The starting design was a 63-residue minibinder of three helices, set against an HTH arsR-type domain-containing protein from Armatimonadota.

Target sequence: MNDIVLLGKALSDPTRVRILHALLHSDLCVCEMVDALELGQSTLSAHLQTIRQAGIVETSRRHKMVSYSLAEEARQLIAPIFRLSEPALSADHRLTRDCSRIQERLGLRSHGQCIYGPGQLDRGEDTKK

Starting binder sequence: SSAAYILAALGRILAYDGEDLTEEDVRAVISVLERAIERYGRDNPLLRRLYDVATRHYRRRFQ

Computed backbone of the complex, before any changes:
Amino acid sequence: MNDIVLLGKALSDPTRVRILHALLHSDLCVCEMVDALELGQSTLSAHLQTIRQAGIVETSRRHKMVSYSLAEEARQLIAPIFRLSEPALSADHRLTRDCSRIQERLGLRSHGQCIYGPGQLDRGEDTKK
Amino acid sequence: SSAAYILAALGRILAYDGEDLTEEDVRAVISVLERAIERYGRDNPLLRRLYDVATRHYRRRFQ
């Protein structure tokens, strides 16, 4: 089986497309992805397992947090597809919201590290009101 | 999210049979690839391969 089939398996779910799109912007911790993509943690974990088992993502520990990144080979296959689709991606409200929330999380890092858990931000989306 | 859905449809064609996709879904995938070829050129090997796979799938199912 070749790189196209692995790429296809990774892309074959709209939620996984959103995860891969997010990871093209930055390496991300689980808490950042849960919060930015507004996914349940169990849902996110299942998708991450799928793309990890396909060799699409790698993990690393930075201090006490696990960070996910695109494997370089996978990035080279995926990035052109997203670049080629950019007009449709930038017009998509869900993906635009994902990017906005990712940028907010990246701005909240301390010394380049994720320090806030998935429910620790008050964006008005929480039940705090 | 229509963009995420269209890219997911592409993924299903590439890795699976894509038999659950409607004609409209497959046409949307091909349209995205055609626009990409128009913008970035016909000699991109990845684009050409993706386009060939998607159009072959379309012809098999809907022609």

The binder's first helix made most of the interface, running from target A88, L89 and D92, past P14 and V17, to G8 and I4. Its second helix rested on target L84, and its third met target I4, P80, I81 and L84. All structures and binding outcomes here were computed by a model, and none was measured experimentally.

## Design 1: position 3

The first substitution was A to E at position 3, where alanine lay against target A88, L89 and D92. With this change, the binder was predicted to bind more strongly. E3 kept those contacts and a backbone hydrogen bond to D92, and also reached target L95, which may have helped in this setting. The substitution was carried forward.

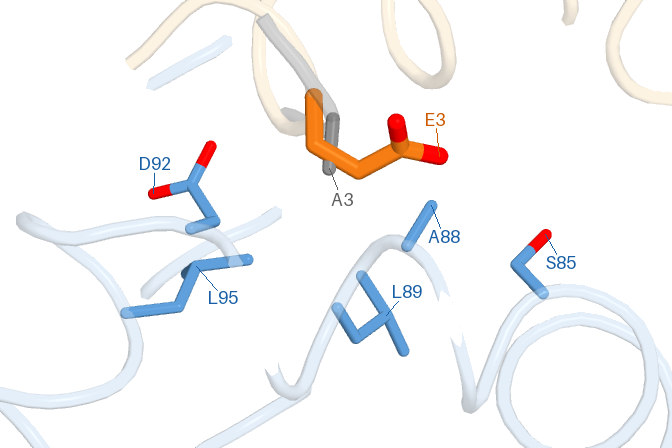
A to E at position 3, with the old side chain gray, the new one orange, and target S85, A88, L89, D92 and L95 blue. Only one of the repeated predictions is pictured each time, with dashes for its possible hydrogen bonds; only those that persist from model to model count as bonds in the text.

## Design 2: positions 1, 47 and 49

This design combined S to P at position 1, L to T at position 47 and R to L at position 49. S1 had contacted target D92 and R94, L47 target L84, and R49 target I4. The predicted effect on binding was strongly unfavorable. L49 still met target I4, but P1 and T47 made no lasting contact. Losing serine's hydrogen bond to D92 and leucine's packing may both have contributed.

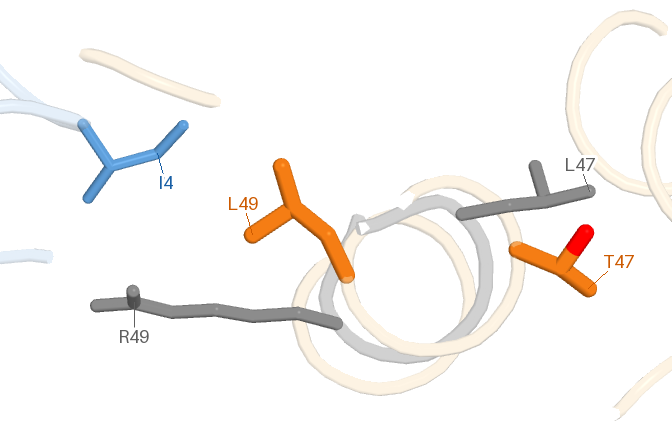
R to L at position 49 and L to T at position 47, with target I4 and the old binder overlaid on the new pose.

## Design 3: positions 1, 10 and 14

Next came S to T at position 1, L to K at position 10 and L to Q at position 14. S1 had hydrogen-bonded to target D92, L10 grazed target I81, and L14 covered target I4 and G8. The computed verdict on binding was strongly unfavorable. The model could not place the binder reliably, perhaps because two nonpolar side chains had become polar.

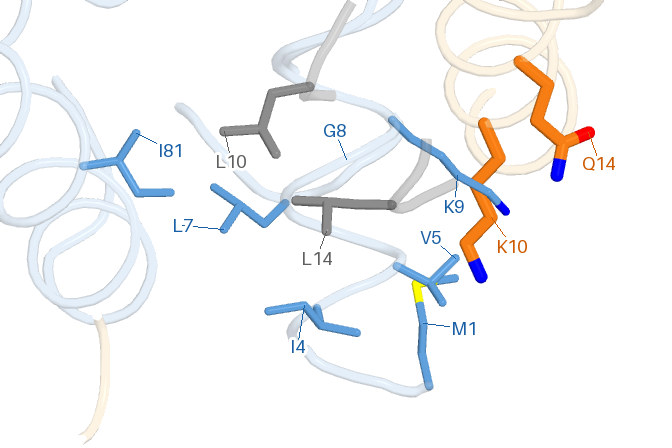
L to Q at position 14 and L to K at position 10, overlaid on the earlier pose with target I4, G8 and I81.

## Design 4: position 4

A to I at position 4 replaced a methyl group resting on target P14 and V17. By the model's reckoning, this variant bound more strongly than the best design so far. Isoleucine kept both contacts and added target D92 and L95, probably filling space that alanine had left empty. It was carried forward with E3.

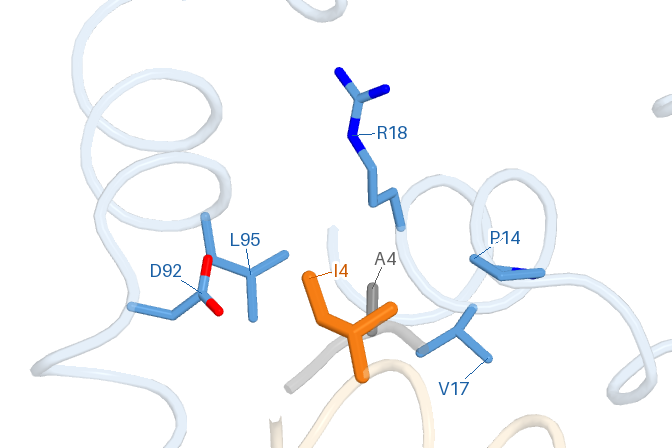
A to I at position 4, among target P14, V17, R18, D92 and L95.

## Design 5: positions 14, 32 and 40

The substitutions were L to V at position 14, V to F at position 32 and Y to M at position 40. L14 had covered target I4 and G8, V32 skimmed target I81, L84 and S85, and Y40 met target P80 and R83. Carrying all three, the binder formed a weaker predicted interaction than the best design so far. V14 kept leucine's partners, F32 met target I81 and S85, and M40 met target L84. These contacts did not single out a cause.

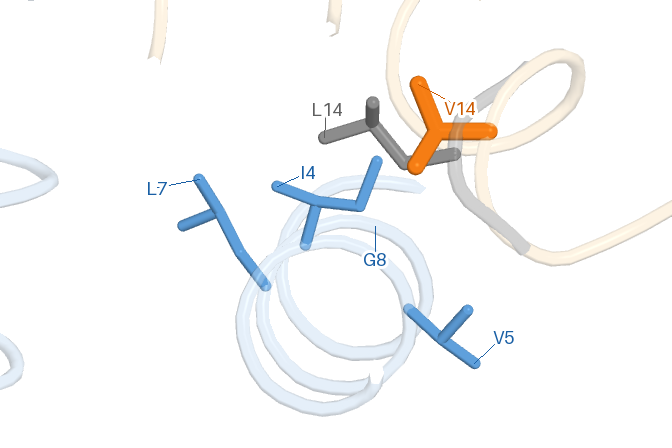
L to V at position 14, beside target I4, V5, L7 and G8.

## Design 6: positions 8, 10 and 12

This design joined A to V at position 8, L to N at position 10 and R to G at position 12. A8 had touched target D13 and P14, L10 target L11 and I81, and R12 target S12. So edited, the binder was expected to bind far less strongly. No dependable pose emerged. All three replacements favor helices less than the originals, so the first helix may have been destabilized.

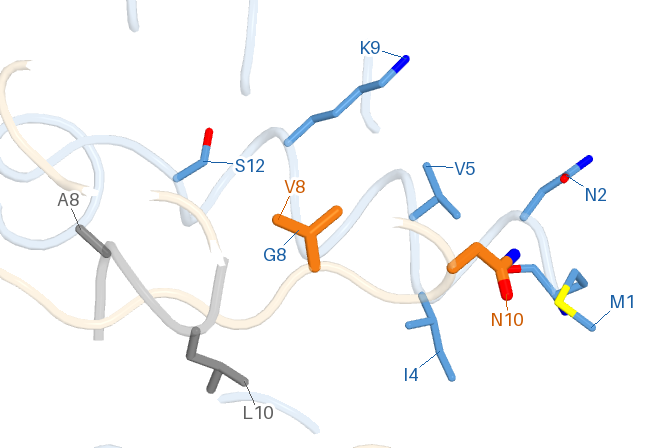
A to V at position 8 and L to N at position 10, overlaid on the earlier pose with target G8, K9 and S12.

## Design 7: positions 24, 32 and 49

Here E to D at position 24 accompanied V to M at position 32 and R to F at position 49. E24 had no regular target partner, V32 skimmed target I81, L84 and S85, and R49 lay on target I4. The predicted effect on binding was favorable. D24 stayed out of contact, M32 settled against target S85, and F49 covered target I4. Better nonpolar packing was a plausible reason, although no single substitution could be credited. All three were carried forward.

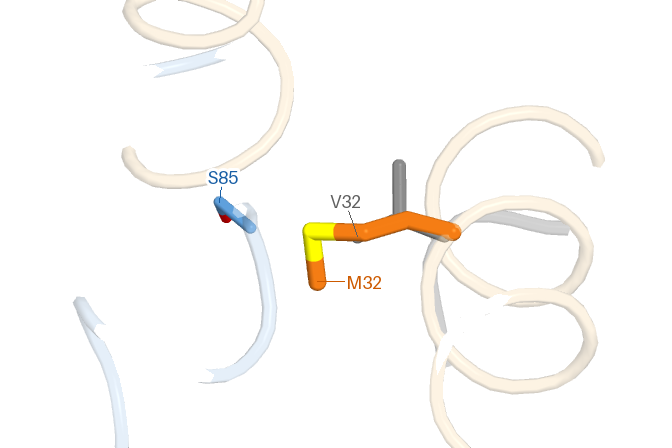
V to M at position 32 beside target S85, with the old binder overlaid on the new pose.

## Design 8: positions 3, 5 and 47

The changes were E to P at position 3, Y to E at position 5 and L to T at position 47. E3 had touched target A88 and L89, Y5 target P14, and L47 target L84. The model judged the combination strongly unfavorable for binding. P3 kept glutamate's partners and added target D92, but E5 and T47 lost contact. As in design 2, giving up leucine's packing on L84 was one possible cost.

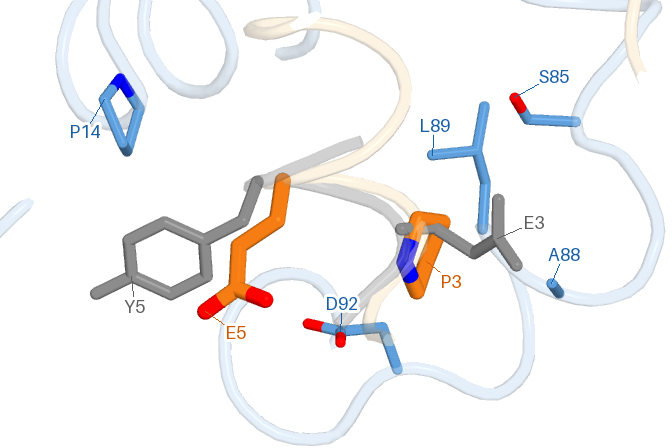
E to P at position 3 and Y to E at position 5, with target P14, A88, L89 and D92.

## Design 9: position 2

S to N at position 2 altered a loop residue that only brushed target D92. By the model's reckoning, the variant bound about as well as the best design so far. Asparagine's contact was equally marginal, suggesting that this side chain contributed little. S2 was retained.

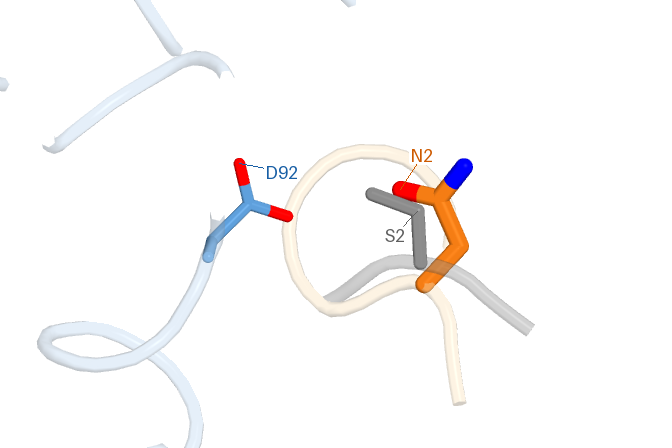
S to N at position 2, near target D92.

## Design 10: position 3

E to A at position 3 restored the starting residue where glutamate touched target A88 and L89. Carrying alanine, the binder formed a predicted interaction that roughly matched the best design so far. Both contacts persisted, so glutamate's earlier advantage apparently depended on its surroundings. Indeed, E3 had lost contact with target D92 when binder I4 arrived. E3 stayed in place.

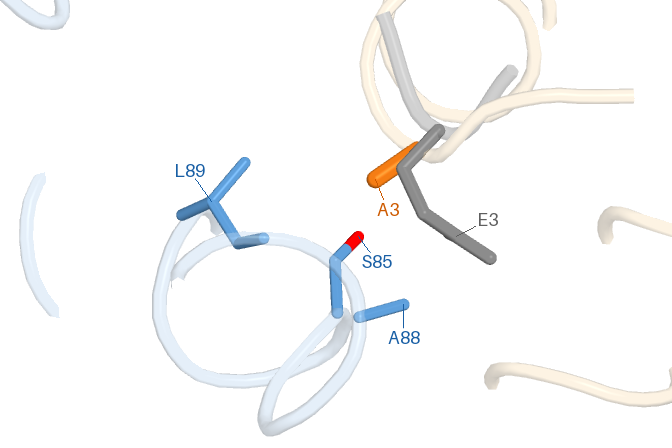
E to A at position 3, beside target S85, A88 and L89.

## Design 11: position 4

I to W at position 4 replaced a side chain surrounded by target P14, V17, R18, D92, R94 and L95. With tryptophan, the binder was predicted to bind far less strongly. The ring kept all those neighbors except D92, so contacts alone hardly explained so large a drop. It may have been too bulky to sit well.

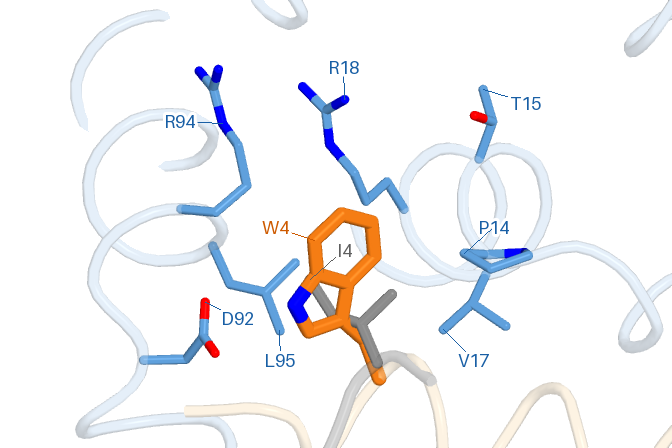
I to W at position 4, among target P14, V17, R18, D92, R94 and L95.

## Design 12: position 12

R to Y at position 12 exchanged an arginine lying against target S12. The predicted effect on binding was strongly unfavorable. The binder's placement became uncertain, which that modest contact did not readily explain. Arginine's charge or flexibility may have mattered.

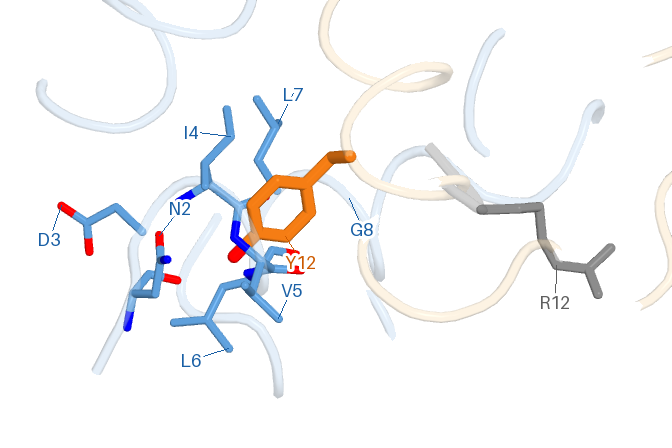
R to Y at position 12, overlaid on the earlier pose with target residues N2 through G8.

## Design 13: position 5

Y to F at position 5 removed the hydroxyl from a ring resting on target P14. The computed verdict on binding was neutral. Phenylalanine met the same proline, suggesting that the ring supplied the contact. Y5 was retained.

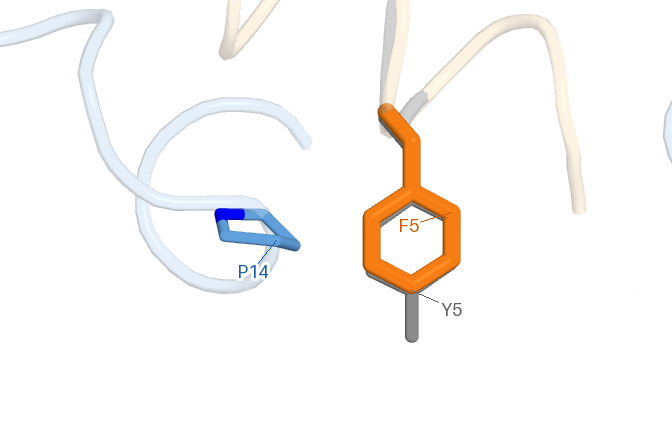
Y to F at position 5, beside target P14.

## Design 14: position 4

I to K at position 4 introduced a charge where isoleucine sat among target P14, V17, R18, D92, R94 and L95. By the model's reckoning, this was a weaker binder than the best design so far. Lysine formed a salt bridge and a backbone hydrogen bond with D92 but lost L95. Those bonds probably failed to offset poorer nonpolar packing and the nearby positive charges of R18 and R94.

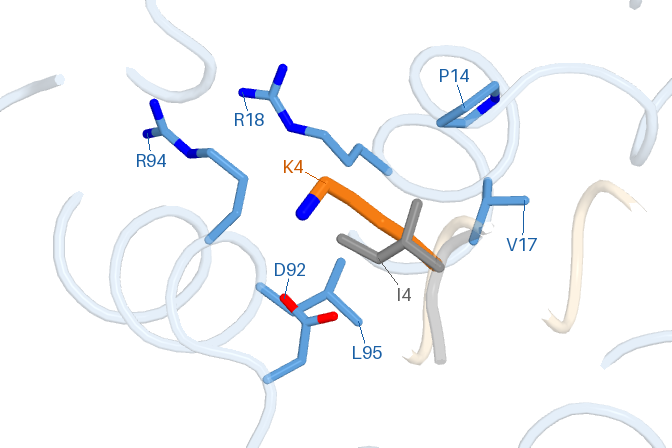
I to K at position 4, with target R18, D92, R94 and L95.

## Design 15: position 8

A to S at position 8 added a hydroxyl where alanine met target D13 and P14. Carrying serine, the binder had a predicted interaction about equal to that of the best design so far. Both contacts remained, presumably because serine is also small. A8 was retained.

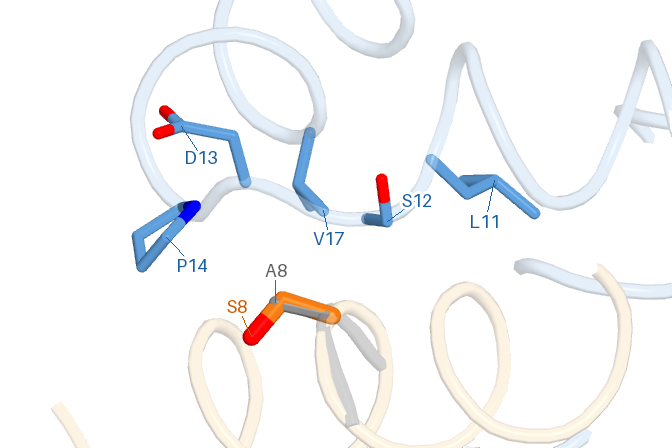
A to S at position 8, beside target D13 and P14.

## Design 16: positions 3, 14 and 46

This design combined E to A at position 3, L to M at position 14 and L to F at position 46. E3 had touched target A88 and L89, L14 target I4 and G8, and L46 target P80. So changed, the binder was expected to bind less strongly. A3 kept the same partners, M14 added target L7, and F46 left P80 for target I4, L7 and L77. Since A3 alone had been neutral, the cost probably involved M14, F46 or both.

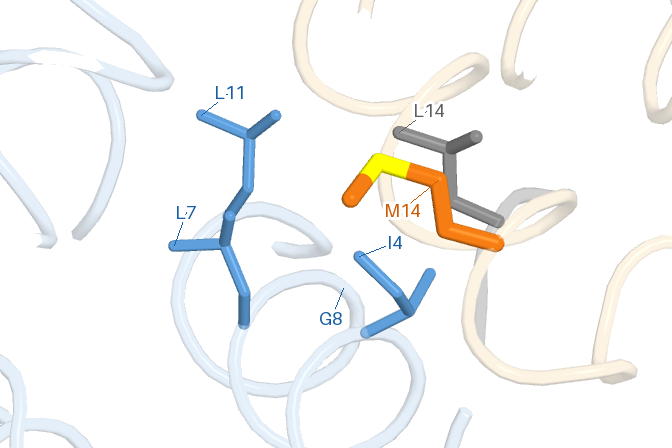
L to M at position 14, with target I4, L7, G8 and L11.

## Design 17: position 14

L to E at position 14 replaced the leucine covering target I4 and G8. The predicted effect on binding was strongly unfavorable. The model found no trustworthy arrangement of the complex, probably because this nonpolar patch could not compensate a carboxylate for leaving water.

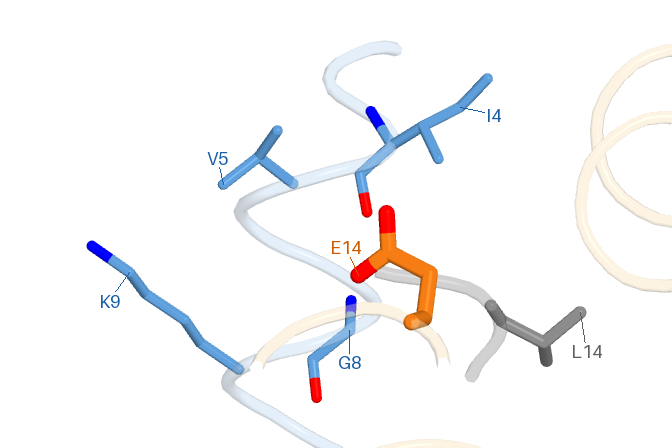
L to E at position 14, with target I4, V5, G8 and K9.

## Design 18: position 3

E to Y at position 3 put an aromatic ring where glutamate met target A88 and L89. The model judged it strongly unfavorable for binding. Tyrosine kept only A88, while binder L14 lost target I4 and binder R39 lost its hydrogen bond to the backbone of target E86. The ring may have shifted the whole binder.

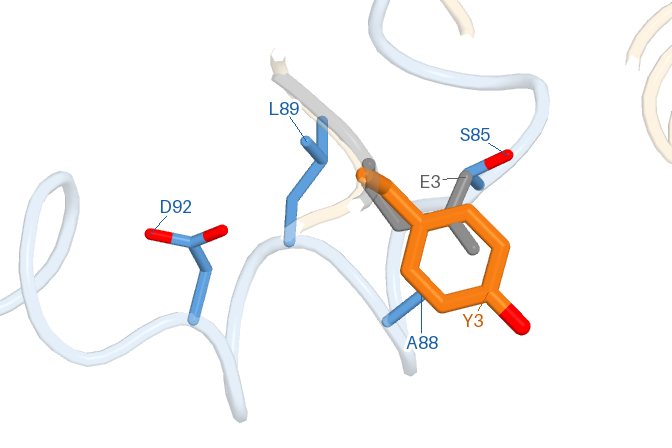
E to Y at position 3, beside target S85, A88, L89 and D92.

## What the predictions favor

Design 7 was the best overall, with a confidently modelled interface and far better predicted binding than the start. It carried A to E at position 3, A to I at position 4, E to D at position 24, V to M at position 32 and R to F at position 49.

Final binder sequence: SSEIYILAALGRILAYDGEDLTEDDVRAVISMLERAIERYGRDNPLLRFLYDVATRHYRRRFQ

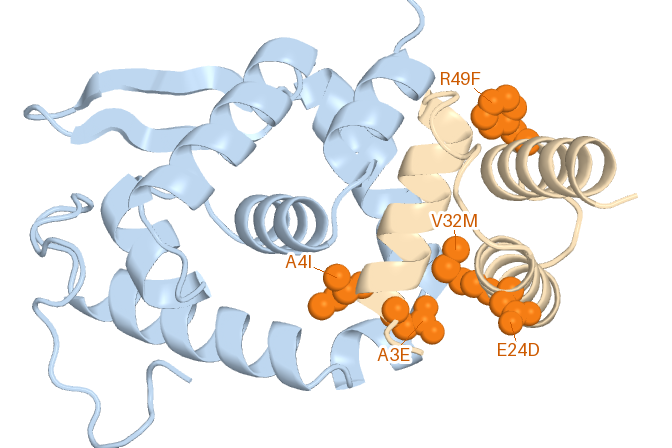
The final complex, with the target pale blue, the binder pale orange and side chains that differ from the start as orange spheres.

The predictions favored a first helix with closely fitted nonpolar side chains: isoleucine at position 4 against target P14, V17 and L95, and leucine at position 14 over target I4 and G8. Between them, binder L7, which was never varied, met target V17, F82 and L89. Position 3 accepted glutamate or alanine, position 5 tyrosine or phenylalanine, and position 8 alanine or serine, while position 12 did best with arginine. On the other helices, the favored set was M32, Y40, L46, L47 and F49, covering target P80, L84, S85 and I4, although these positions were only changed in combinations.

The predictions argued against large aromatic rings at positions 3, 4 and 12, against lysine at position 4 even with its salt bridge, and against glutamate at position 14. Less certainly, they also discouraged polar replacements for binder L10 and L47.